# Designing a nanobody against an AlpA family phage regulatory protein

The site on this AlpA family phage regulatory protein poses a mixed chemical problem. Long, positively charged side chains sit among aromatic, nonpolar and uncharged polar groups. A binder must cover some of this surface while replacing the hydrogen bonds that buried polar atoms would otherwise make with water.

The binder here is a nanobody (VHH), and each design is compared with the parent sequence, the best one so far. All structures, and all verdicts on whether a change helps, hurts or preserves binding, come from computation rather than measurement.

Target sequence: MEPTTRKLHNLKTVSSLLDMSAPTIYRRIKNDPNFPKPHLVGGNNFWTDAQINDYIERIESGCYSS

Starting nanobody: QVQLQESGGGLVQAGGSLRLSCAASGSFSRLIYMGWYRQAPGKEREQVAGIDSGGGTDYADSVKGRFTISRDNDTVYLQMNSLKPEDTAVYYCAAIDELGTNPDDDFDYWGQGTQVTVSS

Numbering runs sequentially along each chain and follows no antibody scheme. Changed residues belong to the binder, and the partners they touch belong to the target.

## P103L+D106E

Pro103 and Asp106 lie in CDR3, the third binding loop. The starting nanobody has no reliable pose, so neither has known contacts. With leucine and glutamate in their places, the design ranks about the same. Leu103 grazes Arg27 and Glu106 makes a backbone hydrogen bond to it, but the pair is not kept.

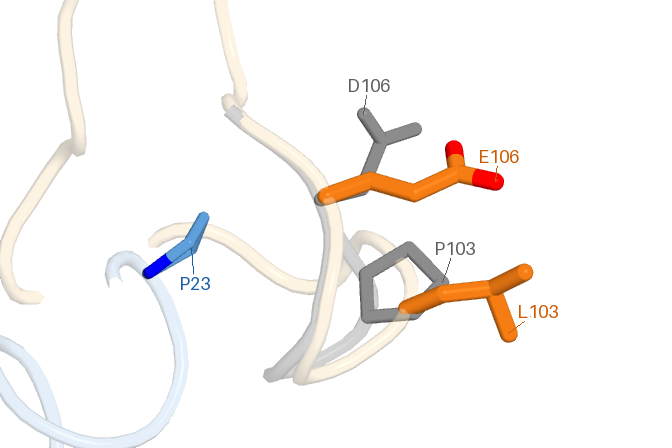
P103L+D106E near target Pro23, with old side chains in gray, new ones in orange and target residues in blue. Throughout, dashed lines are the polar contacts of just the one model drawn; the text goes by what most predictions agree on, which may be fewer bonds.

## F107Y

This change adds a hydroxyl to Phe107 in CDR3, whose contacts are likewise unknown. The predicted effect is neutral. Tyr107 only brushes Pro23, so the hydroxyl apparently finds no useful partner, and the parent sequence stands.

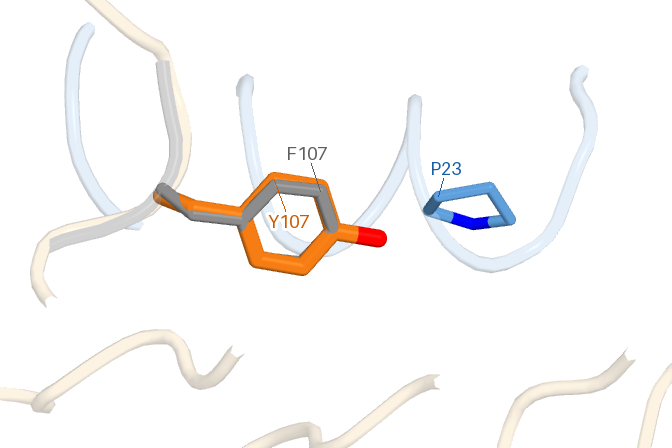
F107Y beside target Pro23, with the old binder laid onto the new pose.

## N102S

Asn102, another CDR3 residue without established contacts, becomes the smaller serine. The ranking hardly moves. Ser102 has just a glancing contact with Arg27, probably too little to matter, and is set aside.

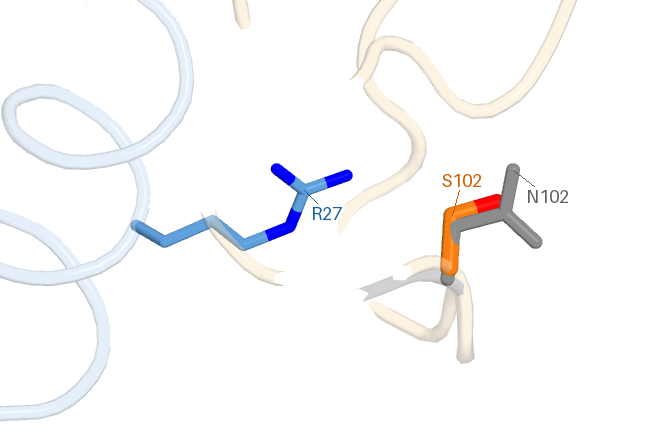
N102S and target Arg27.

## D58R

In CDR2, Asp58 gives way to arginine, reversing the charge at a position with no known partners yet. This is predicted to impair binding and is discarded. The pose remains uncertain, though a positive charge may be unwelcome near an already basic surface.

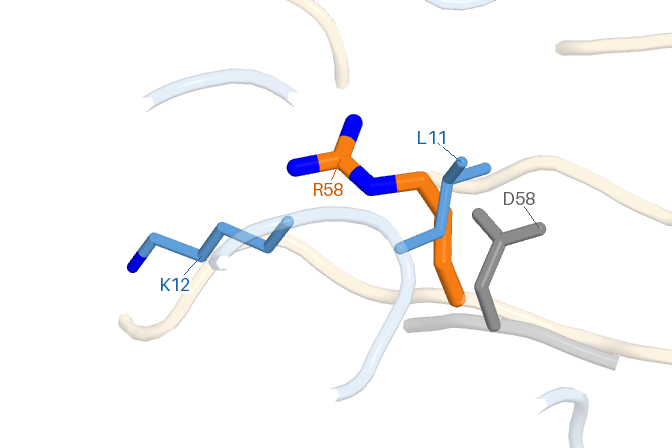
D58R with target Leu11 and Lys12.

## T57I+N102A

Thr57 in CDR2 becomes isoleucine and Asn102 in CDR3 becomes alanine, again with no earlier contacts to compare. The design ranks better and becomes the parent sequence.

The backbone of Ile57 hydrogen bonds to the backbones of Gly43 and Asn45, much as neighboring β-strands pair, while Ala102 lightly touches Arg27. Isoleucine favors extended backbones and may steady that pairing, but neither change can be credited alone.

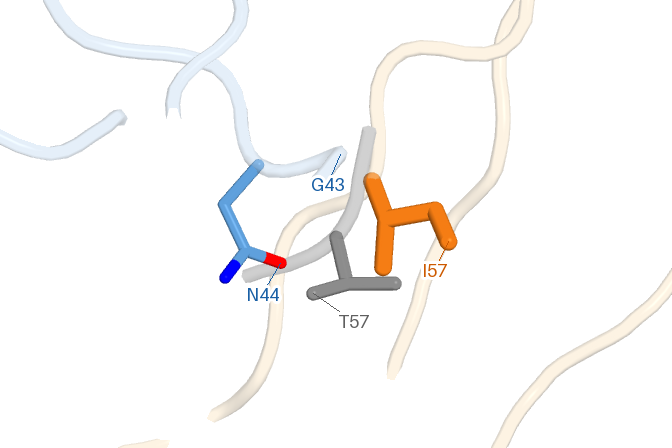
T57I with target Gly43 and Asn44.

## D104Y

Asp104 in CDR3 packs against Thr24, makes backbone hydrogen bonds with Thr24 and Arg27, and forms a salt bridge with Arg28. Replacing it with tyrosine leaves predicted binding essentially unchanged, so aspartate stays.

Tyr104 retains the backbone bonds, packs against Arg27 and hydrogen bonds to Asn31. These new contacts plausibly offset the lost salt bridge.

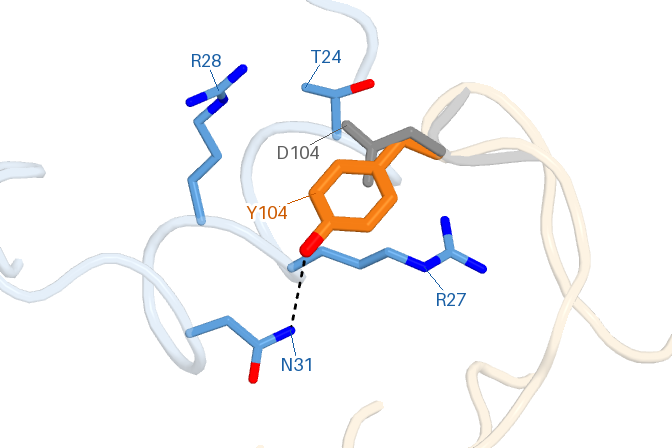
D104Y among target Thr24, Arg27, Arg28 and Asn31.

## D58L

Asp58 now rests against Leu11 and Asn45 and hydrogen bonds to Tyr26 and Asn45. Leucine in its place has a strongly negative predicted effect and is rejected. No reliable pose remains. Leucine branches like aspartate but cannot accept hydrogen bonds, which suggests that filling the space is not enough.

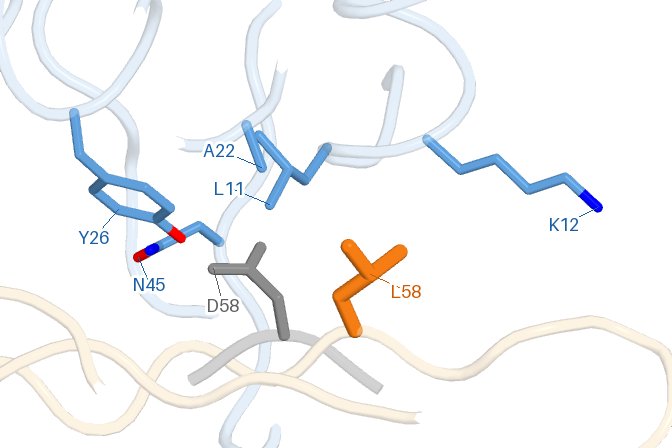
D58L with target Leu11, Lys12, Ala22, Tyr26 and Asn45.

## D106E

Asp106 in CDR3 makes a backbone hydrogen bond to Arg27, and glutamate lengthens its side chain by one carbon. The change is predicted to improve binding and is carried forward.

Glu106 makes the same bond, so the contacts do not explain the gain. This change brought no benefit alongside P103L in the starting sequence, a hint that its value depends on context.

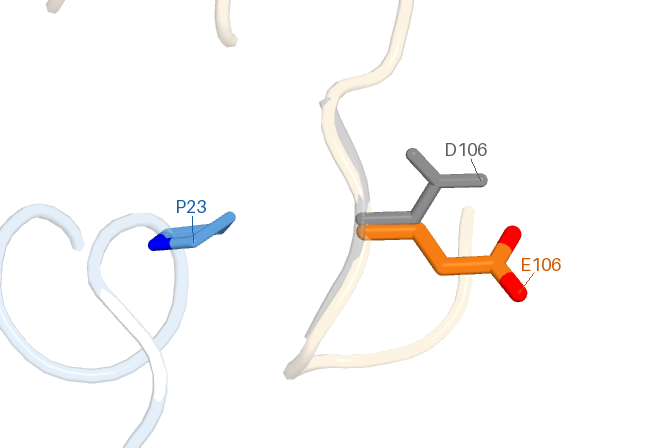
D106E near target Pro23.

## P103T+F107W

Within CDR3, Pro103 grazes Arg27 and Phe107 packs against Pro23. With threonine and tryptophan at these positions, the design ranks far worse and is dropped. Its pose is no longer dependable. Losing proline may loosen the loop, or tryptophan may crowd the interface, and this design cannot separate the two.

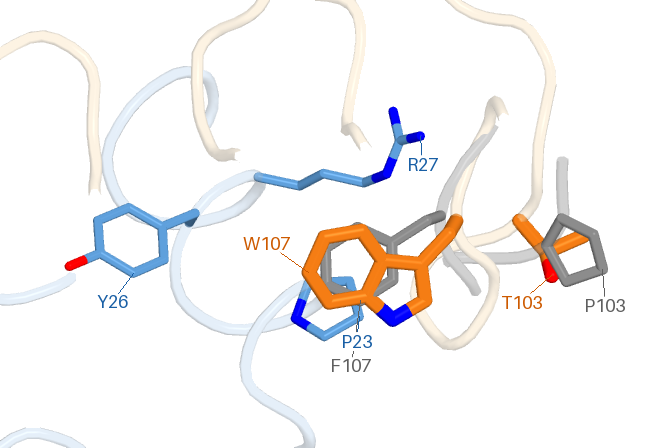
P103T+F107W with target Pro23, Tyr26 and Arg27.

## D58N+D104G

Asp58, which bonds to Tyr26 and Asn45, becomes asparagine. Asp104, which engages Thr24, Arg27 and Arg28, becomes glycine. Together they are predicted to impair binding severely, and neither is kept.

The model cannot place this nanobody with confidence. Both changes remove a negative charge, and glycine also makes CDR3 more flexible, so either could be responsible.

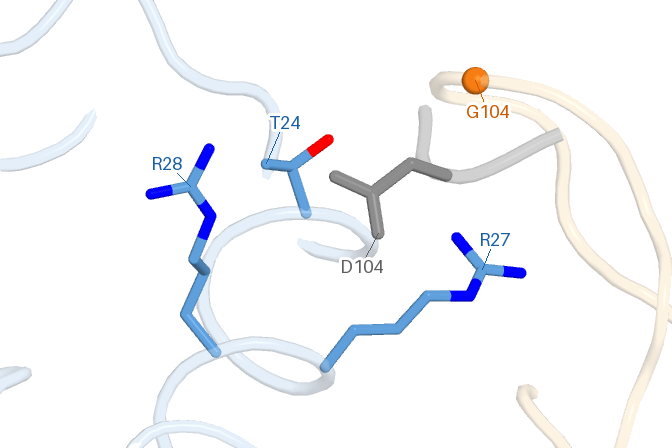
D104G with target Thr24, Arg27 and Arg28.

## D58S

Serine puts a short hydroxyl side chain where Asp58 meets Leu11, Tyr26 and Asn45. The predicted effect is sharply negative, leaving the parent sequence in place. Again there is no trustworthy pose. Serine can hydrogen bond, but it probably lacks the reach and charge to stand in for the carboxylate.

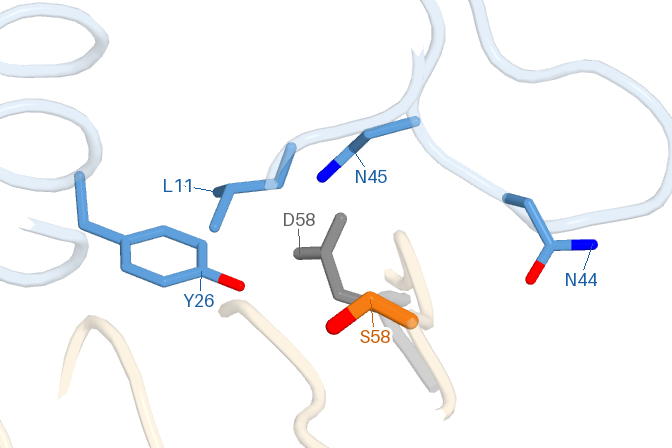
D58S with target Leu11, Tyr26, Asn44 and Asn45.

## R30S

The binder's Arg30, in CDR1, lies close to the target's Lys30, which is also positive. Changing the arginine to serine has a positive predicted effect, and this design becomes the parent sequence.

Ser30 makes no lasting contact with the target. The likely benefit is relief from charge repulsion, so a useful change need not add an interaction.

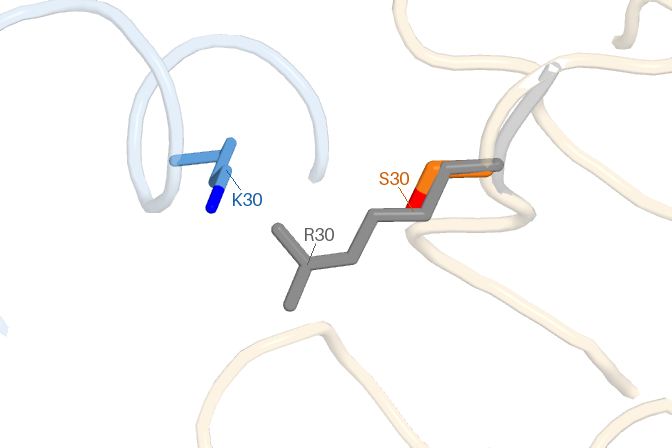
R30S and target Lys30.

## F107N

Here the ring of Phe107, which lies against Pro23, is exchanged for the small, polar side chain of asparagine. The design ranks better, and the change is retained.

Asn107 only skims Pro23 and Arg27, so new contacts do not account for the result. With tyrosine neutral earlier and tryptophan part of a poorly ranked pair, an aromatic ring seems unnecessary here.

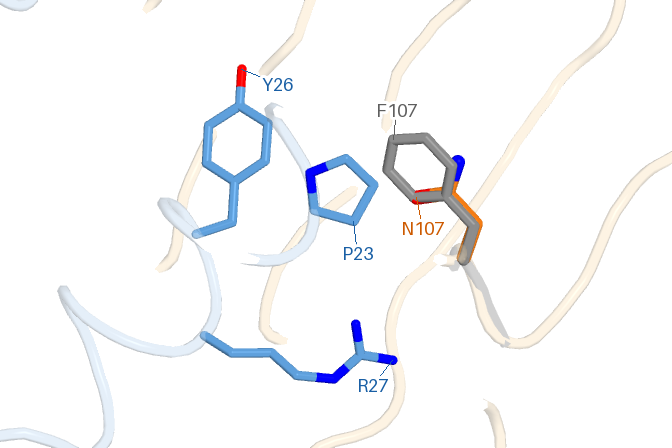
F107N with target Pro23, Tyr26 and Arg27.

## D58N

This time asparagine replaces Asp58 with no accompanying change, at the position that contacts Leu11, Tyr26 and Asn45. The design ranks much worse, so aspartate remains.

Asn58 still packs against Leu11 and bonds to Tyr26, but loses Asn45. Elsewhere, the binder's Gln47 loses its hydrogen bond to Tyr26 and its Ser53 no longer packs against Lys30. A new salt bridge from the binder's Asp61 to Lys12 does not compensate. Since even this close mimic falls short, the position probably needs the carboxylate itself, with its charge and accepting oxygens.

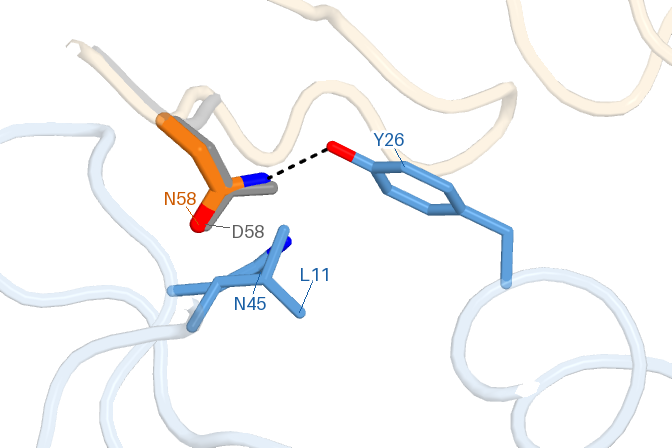
D58N with target Leu11, Tyr26 and Asn45.

## G56N

Gly56 in CDR2 lightly touches Leu40, Gly43 and Asn45. Asparagine at this position is predicted to impair binding greatly and is not adopted. The pose becomes uncertain. There may be no room for this side chain, or the loop may need glycine's flexibility to align Ile57 with the target backbone.

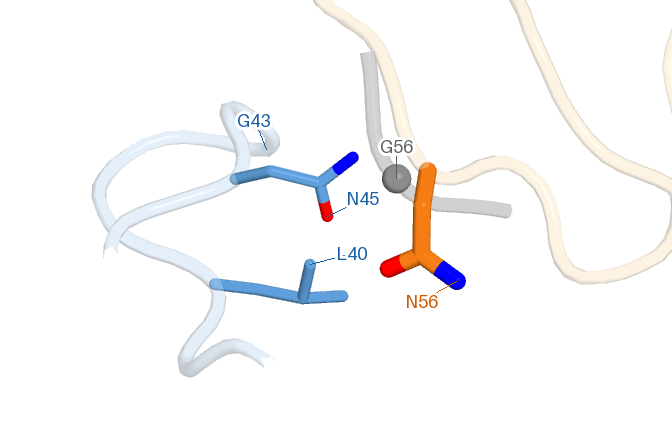
G56N near target Leu40, Gly43 and Asn45, with the variant laid onto the earlier design's pose.

## D104Y+D108S

In CDR3, Asp104 holds Thr24, Arg27 and Arg28, while Asp108 forms a salt bridge with Arg27. Changing them to tyrosine and serine has a large negative predicted effect, and the parent sequence is retained.

The nanobody adopts a different pose. Tyr104 packs against Tyr26, Ile29, Lys30, Pro38 and Asn45 and hydrogen bonds to Asn45, while Ser108 bonds to Tyr26. D104Y alone was tolerated in an earlier parent sequence, so the cause could be the loss of Asp108 or of both charges together.

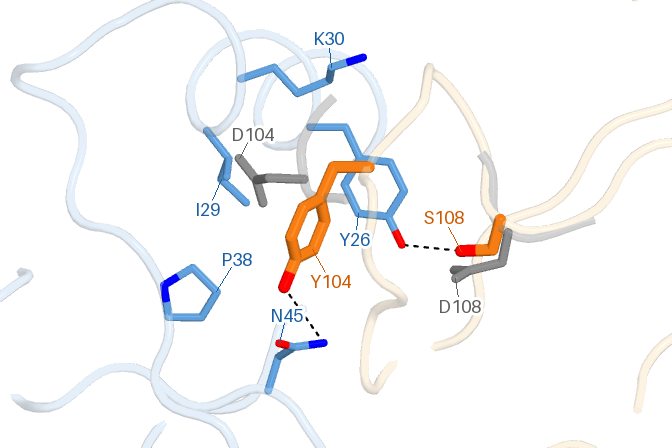
D104Y+D108S with target Tyr26, Ile29, Lys30, Pro38 and Asn45, with the old binder laid onto the new pose.

## The final design

The best design carries R30S+T57I+N102A+D106E+F107N. It ranks far better than the starting nanobody, and its interface is predicted with confidence.

Final nanobody: QVQLQESGGGLVQAGGSLRLSCAASGSFSSLIYMGWYRQAPGKEREQVAGIDSGGGIDYADSVKGRFTISRDNDTVYLQMNSLKPEDTAVYYCAAIDELGTAPDDENDYWGQGTQVTVSS

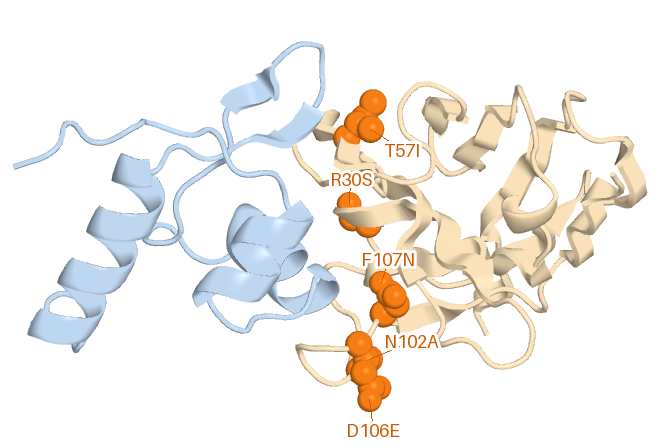
The final complex, with the target in pale blue, the binder in pale orange and side chains that differ from the start as orange spheres.

## What this target wants from a binder

The predictions favor a CDR2 that pairs with the target backbone at Gly43 and Asn45, with glycine at binder position 56, isoleucine at 57 and aspartate at 58. Asp58, bonding to the target's Tyr26 and Asn45, is the clearest requirement, since every replacement tried ranks worse.

They also favor an acidic CDR3 against the target's basic helix. The binder's Asp104 pairs with Arg28 and its Asp108 with Arg27, while positions 104 and 106 add backbone hydrogen bonds. Glutamate is preferred at 106, and asparagine is preferred to phenylalanine at 107.

The remaining contacts are modelled but were never varied. The binder's nonpolar Ile32 and Ile96 and aromatic Tyr33, together with Ser53, cover the target's Pro23, Tyr26, Arg27 and Lys30. Its polar Gln47 and Asp52 bond to Tyr26 and Asn45, respectively.

The predictions argue against placing positive charge beside the target's Lys30, enlarging Gly56, replacing Asp58, or removing both CDR3 salt bridges at once.